# Reading the interface of a Spt5 minibinder

A phenylalanine on one strand of transcription elongation factor Spt5 lies at the centre of this site. The starting design, a 79-residue minibinder, pairs its own first strand with that one.

Target: MGCVKLQKNKMTIMIFTVRVTVGRESTVINTLANRAQNMGLPIKAIFYPSELKGYIFMESDNNGVLEKLTSGVPHVRGLIERPVPLEQLKHFLESKKVDIKINRGDIVEIISGPFKGEKGKITRVDETKDEVTVEFLEAAVPIPITVAIDSVKLTQKGEENK

Starting binder: NEEIEEDRYIYFYIFDGKSQAYKGVIKFIKKGNKEYVEFYFESEEIELSELALLIYLKIVQDYYEYKGIKKGKIKKLKQ

Every structure and outcome here comes from computation, not experiment. Substitutions are always in the binder, and each variant is compared with the parent sequence, the best design so far.

## The paired strand and its neighbours

Binder Arg8 forms a salt bridge with target Glu51, while Ile10 rests against target Phe47, Pro49, Phe92 and Leu93. Is it correct to expect Arg8Ser + Ile10Val to outperform the parent sequence?

Result: Incorrect; it is predicted to underperform badly, with no reliable pose. Shortening both side chains may cost charge pairing and nonpolar contact together.

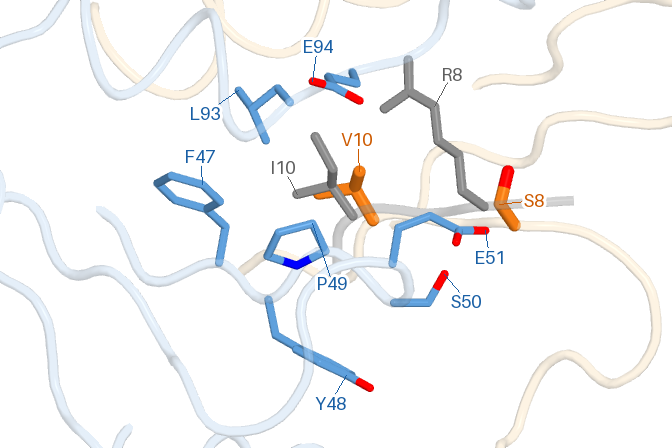
Arg8Ser + Ile10Val near target Phe47, Pro49 and Glu51, with old side chains gray, new ones orange and target residues blue. Only one of the repeated predictions is pictured each time, with dashes for its possible hydrogen bonds; some don't hold up in repeat predictions, and the text doesn't count them.

Phe15, on the first strand, nestles among target Ala33, Ala36, Ile43, Lys44 and Ile46. Does Phe15Ile outperform the parent sequence?

Result: No, it is predicted to underperform, and its placement is uncertain. A branched side chain probably covers this patch less well than a ring.

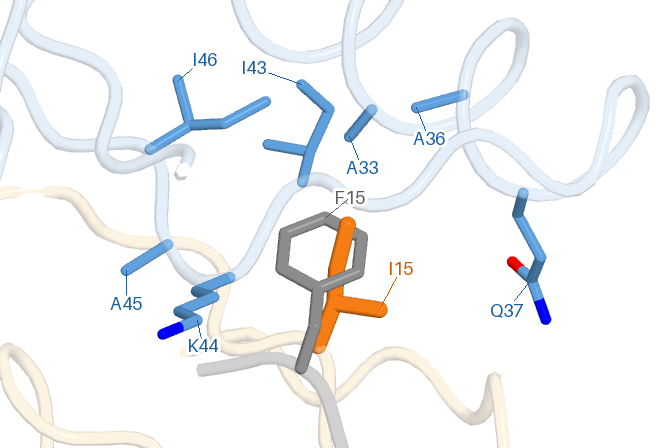
Phe15Ile near target Ala33, Ala36, Ile43 and Ile46.

Tyr13 lies against target Ile29 and Ala33 and hydrogen-bonds to Asn30. On the binder's helix, Tyr63 touches target Leu93 and Glu94, while Leu54 has no steady partner. Does Tyr13Arg + Leu54Ala + Tyr63Val weaken or strengthen the grip?

Result: It weakens the predicted grip, leaving no trustworthy pose. Losing two contacting rings is a plausible cause.

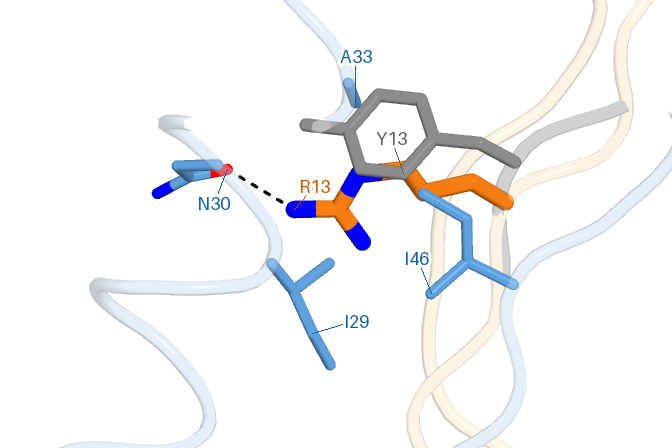
Tyr13Arg near target Ile29, Asn30 and Ala33.

Ile10 occupies the patch by target Phe47 and Phe92, and third-strand Glu35 hydrogen-bonds to target Ser95 and Lys96. Does Ile10Val + Glu35Leu gain or lose affinity?

Result: It loses predicted affinity. Val10 no longer reaches target Phe92, and Leu35 only rests on Ser95, without the hydrogen bonds. Either loss could matter.

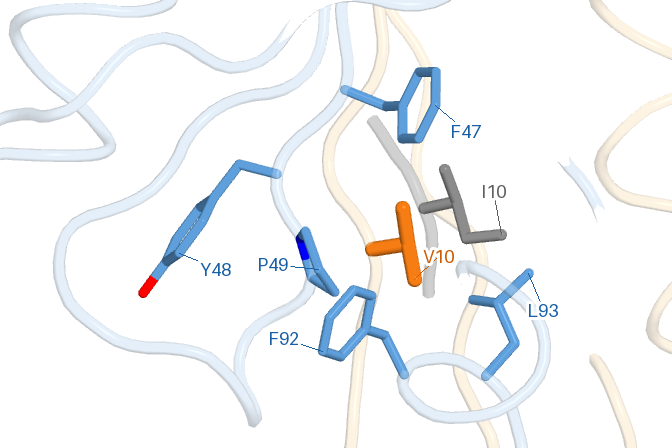
Ile10Val near target Phe47, Pro49, Phe92 and Leu93.

## The second strand and nearby positions

Gln20 grazes target Gln37, while Leu54 and loop residue Lys67 make no lasting contact. What is the impact of Gln20Arg + Leu54Asn + Lys67Glu?

Result: Negligible, by prediction. The replacements stay equally peripheral, which probably explains the tolerance.

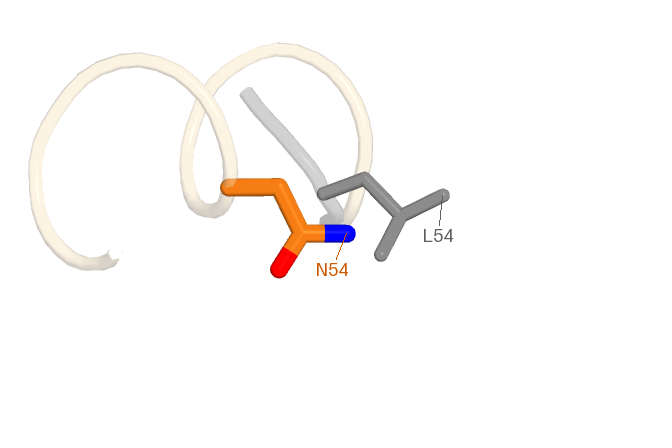
Leu54Asn, with the old binder laid onto the new pose and no target residue close enough to draw.

Phe15 covers the patch around target Ala33, Phe28 touches target Leu93 and Ser95, and helix residue Lys58 has no steady partner. Does Phe15Met + Phe28Thr + Lys58Arg improve binding, or is it a liability?

Result: It is a large predicted liability, with no dependable pose. Two aromatic contacts are replaced at once, so neither can be blamed alone.

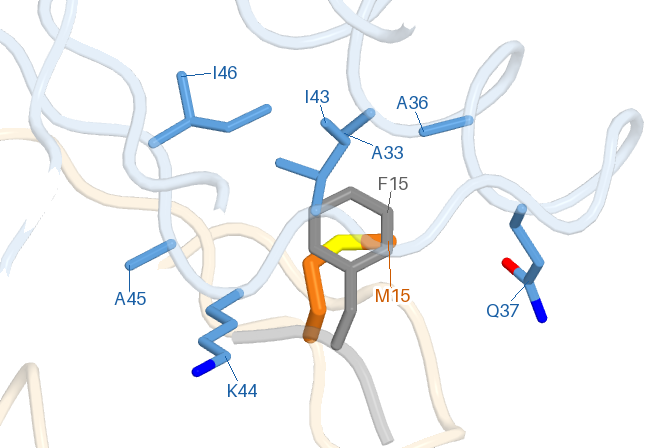
Phe15Met near target Ala33, Ala36, Ile43 and Ile46.

Gln20 only brushes target Gln37. Is it correct to expect Gln20Val to outperform the parent sequence?

Result: Incorrect; it is predicted to underperform, without a convincing pose. The contacts do not explain this, although the tolerated arginine was long and polar, like glutamine.

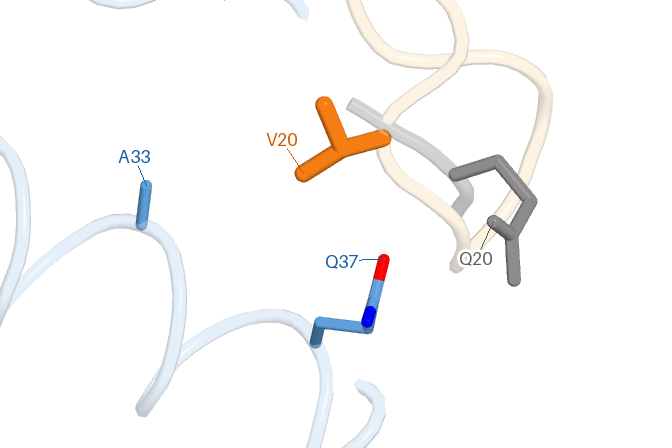
Gln20Val near target Ala33 and Gln37.

Phe28 rests on target Leu93 and Ser95. Does Phe28Tyr outperform the parent sequence?

Result: Yes, it is predicted to outperform, and it becomes the parent sequence. Tyr28 keeps both contacts and hydrogen-bonds to the backbone of target Leu93. The added hydroxyl likely secures an already well-placed ring.

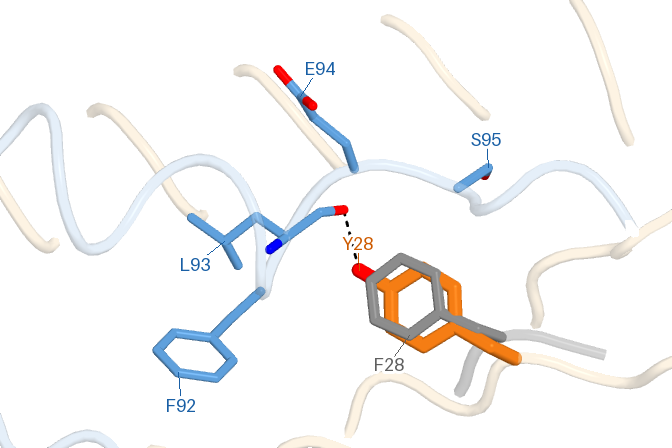
Phe28Tyr near target Leu93 and Ser95.

Ser19 touches target Gly40 and hydrogen-bonds to the backbone of Leu41, while loop residue Leu77 has no steady contact. Does Ser19Lys + Leu77Tyr weaken or strengthen the grip?

Result: It strengthens the predicted grip, and both substitutions carry forward. Lys19 loses the hydrogen bond and approaches like-charged target Lys44, while Tyr77 gains no partner. The benefit may be indirect, since binder Lys23, Glu47 and Leu51 newly engage target Asn30, Lys44 and Phe47, respectively, although some other helix contacts disappear.

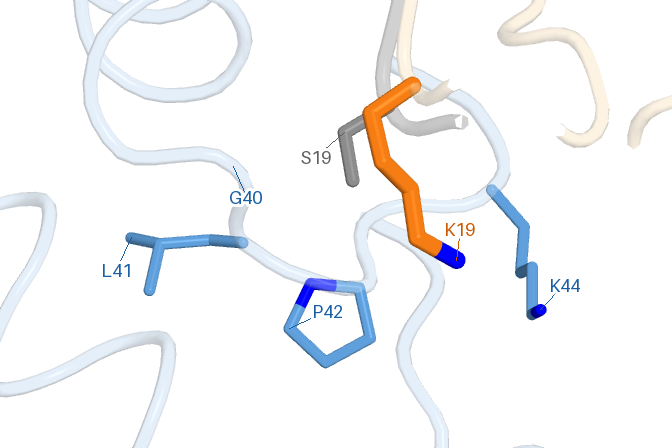
Ser19Lys near target Gly40, Leu41 and Lys44, with the old binder laid onto the new pose.

## The start of the helix and the interface rim

Leu48, in the loop before the binder's helix, has no steady target contact. Does Leu48Ala gain or lose affinity?

Result: Neither; predicted affinity is essentially unchanged. Ala48 also lacks a partner, suggesting that bulk here is dispensable.

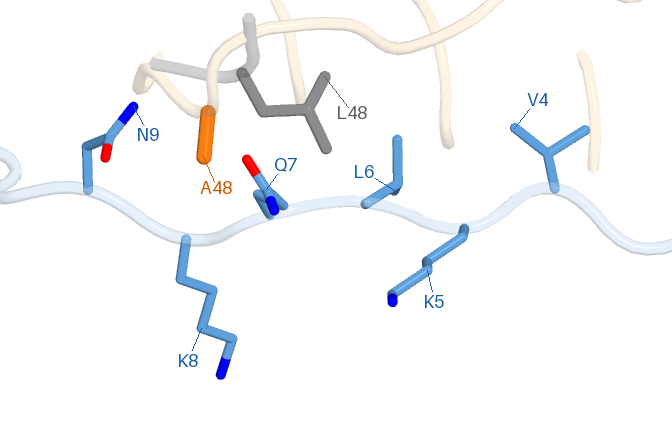
Leu48Ala near the target stretch from Val4 to Asn9.

Loop residue Asp7 has no steady partner, Ile10 touches target Phe47, Pro49 and Leu93, and helix residue Leu51 sits among target Ile15, Ala45, Phe47, Glu59 and Leu86. What is the impact of Asp7Leu + Ile10Asn + Leu51Ile?

Result: Strongly negative, by prediction, with no reliable pose. Isoleucine's branching may fit poorly at 51, but the three effects cannot be separated.

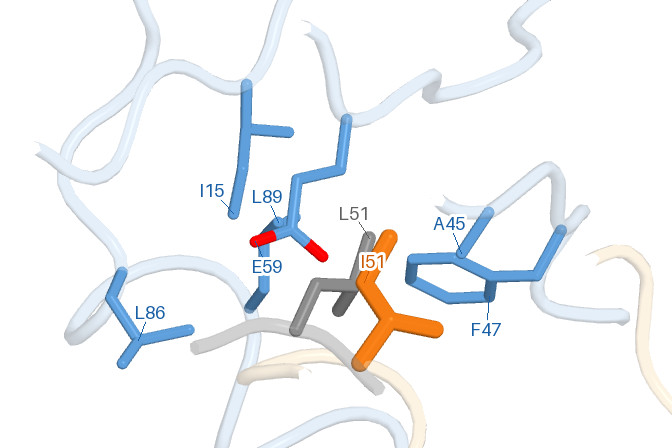
Leu51Ile near target Ile15, Ala45, Phe47 and Leu86.

Glu35 touches target Lys96 and hydrogen-bonds to its backbone. Does Glu35Arg improve binding, or is it a liability?

Result: It is a predicted liability. Arg35 holds no steady contact, and binder Arg8 also loses touch with target Lys96. A positive charge probably suits this lysine-rich loop poorly.

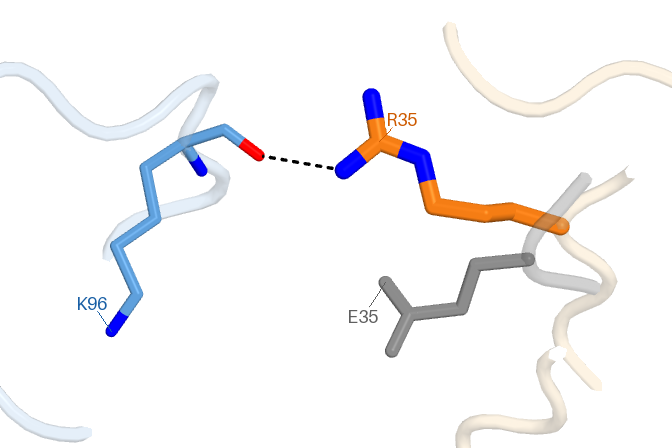
Glu35Arg near target Lys96, with the old binder laid onto the new pose.

Second-strand Lys31 grazes the target, Leu51 sits against target Ala45 and Phe47, and loop residue Tyr66 has no steady partner. Is it correct to expect Lys31Asn + Leu51Phe + Tyr66Ser to outperform the parent sequence?

Result: Incorrect; it is predicted to underperform badly. Phe51 additionally reaches target Leu89, but the pose shifts and binder Arg8 loses its hydrogen bonds to the target backbone. The larger ring may be displacing the binder.

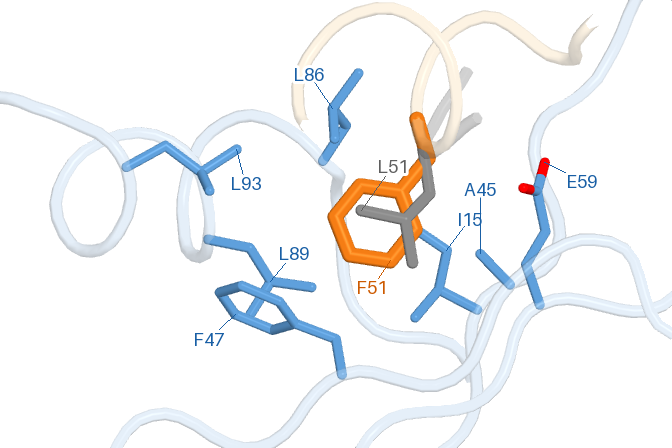
Leu51Phe near target Ala45, Phe47, Leu86 and Leu89.

## The first strand and the helix face

Arg8 pairs with target Glu51 and bonds to the backbone of Phe92 and Glu94, while Tyr11 lies against target Ser26 and Tyr48. Does Arg8Ser + Tyr11Glu outperform the parent sequence?

Result: No, it is predicted to underperform by a wide margin, and the pose shifts. Glu11 gains a hydrogen bond to target Ser26, but Ser8 manages only a hydrogen bond to Glu51. Arginine's reach and charge are probably missed.

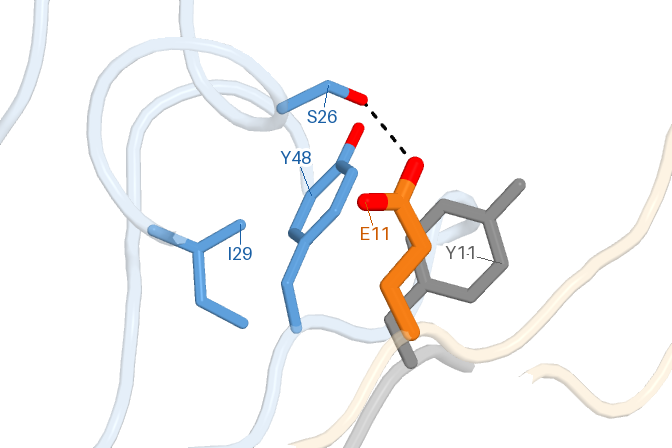
Tyr11Glu near target Ser26, Ile29 and Tyr48.

Ile10 touches target Phe47, Pro49 and Leu93, Tyr11 touches target Ser26 and Tyr48, and Lys58 now bonds to the backbone of target Leu93. Does Ile10Asn + Tyr11Glu + Lys58Glu weaken or strengthen the grip?

Result: It strengthens the predicted grip, and all three carry forward. Asn10 hydrogen-bonds to the backbone of target Phe92, Glu11 bonds to target Ser26, and Glu58 forms a salt bridge with target Lys90, despite nearby Glu94. These polar pairings may act together. Asn10 and Glu11 each appeared in a losing variant, so their value may depend on what accompanies them.

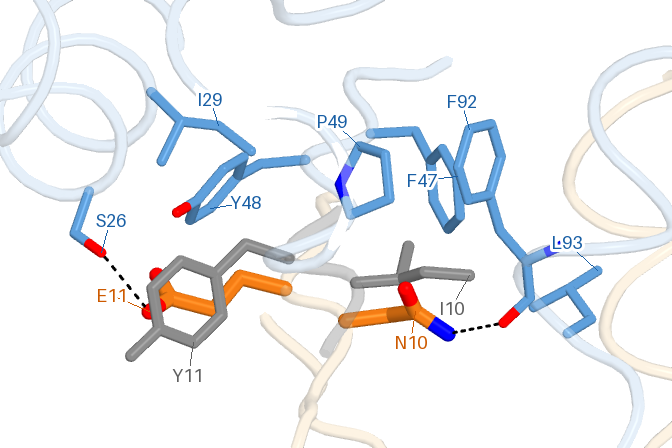
Ile10Asn + Tyr11Glu near target Ser26, Phe47, Tyr48 and Phe92.

Glu11 bonds to target Ser26, Lys19 lies along target Gly40, Leu41 and Pro42, and loop residue Glu47 now lacks a steady partner. Does Glu11Leu + Lys19Ser + Glu47Lys gain or lose affinity?

Result: It loses much predicted affinity, and its placement is uncertain. Leucine's side chain cannot hydrogen-bond, and binder Lys47 might repel target Lys44.

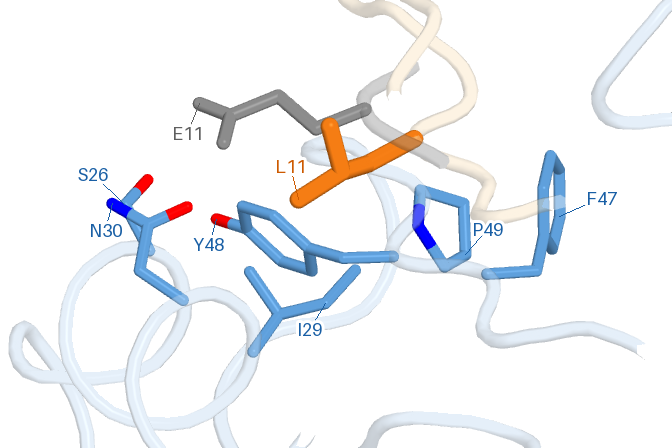
Glu11Leu near target Ser26 and Tyr48, with the variant laid onto the earlier design's pose.

Leu51 rests on target Ala45 and Phe47, and its backbone bonds to Glu59. What is the impact of Leu51Trp?

Result: Strongly negative, by prediction. Trp51 only skims target Ile13 and Glu59, and binder Leu54 loses contact with target Lys90. The space seems shaped for leucine, consistent with the isoleucine and phenylalanine variants.

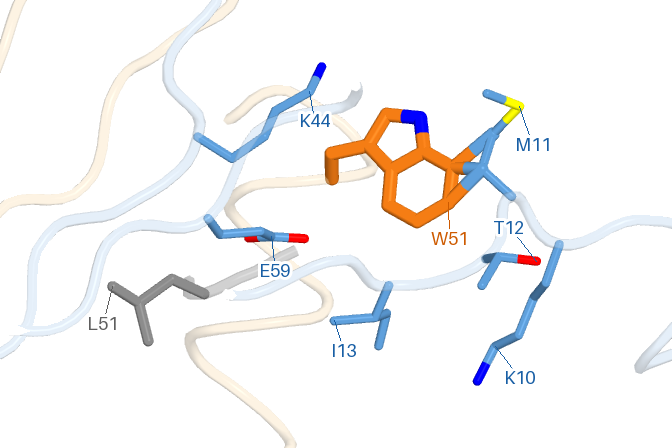
Leu51Trp near target Ile13, Lys44 and Glu59, with the old binder laid onto the new pose.

On the second strand, Ala21 contacts target Gln37 and Ile26 grazes target Leu93, while Glu58 pairs with target Lys90. Does Ala21Phe + Ile26Asp + Glu58Gln improve binding, or is it a liability?

Result: It is a large predicted liability, with no trustworthy pose. Crowding at 21, a charge at nonpolar 26 and the loss of charge at 58 could each contribute.

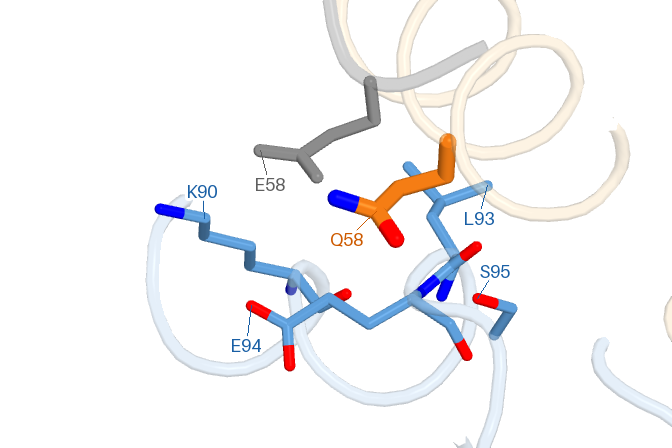
Glu58Gln near target Lys90, Leu93 and Glu94, with the variant laid onto the earlier design's pose.

## The whole interface

The best design carries Ile10Asn + Tyr11Glu + Ser19Lys + Phe28Tyr + Lys58Glu + Leu77Tyr. It is predicted to bind far better than the starting design, with a confidently modelled interface.

Final binder: NEEIEEDRYNEFYIFDGKKQAYKGVIKYIKKGNKEYVEFYFESEEIELSELALLIYLEIVQDYYEYKGIKKGKIKKYKQ

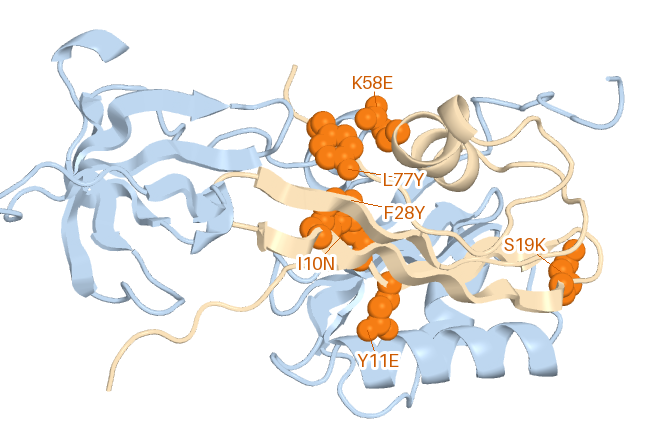
The final complex, with the target pale blue, the binder pale orange and side chains that differ from the start as orange spheres.

The predictions favor a binder strand paired with the target from Lys44 to Ser50, with aromatic rings at binder 13 and 15 covering the helix around target Ala33. They favor leucine at 51 against target Phe47, and tyrosine at 28, the only isolated gain, bonding to the backbone of target Leu93.

Around this core, they favor Arg8 facing target Glu51 and Glu35 facing target Lys96. Asn10, Glu11 and Glu58 are favored as a set, meeting target Phe92, Ser26 and Lys90, and Lys19 is supported only together with Tyr77. They disfavor shortening Arg8, replacing the ring at 15, valine at 20, a positive charge at 35 and extra bulk at 51.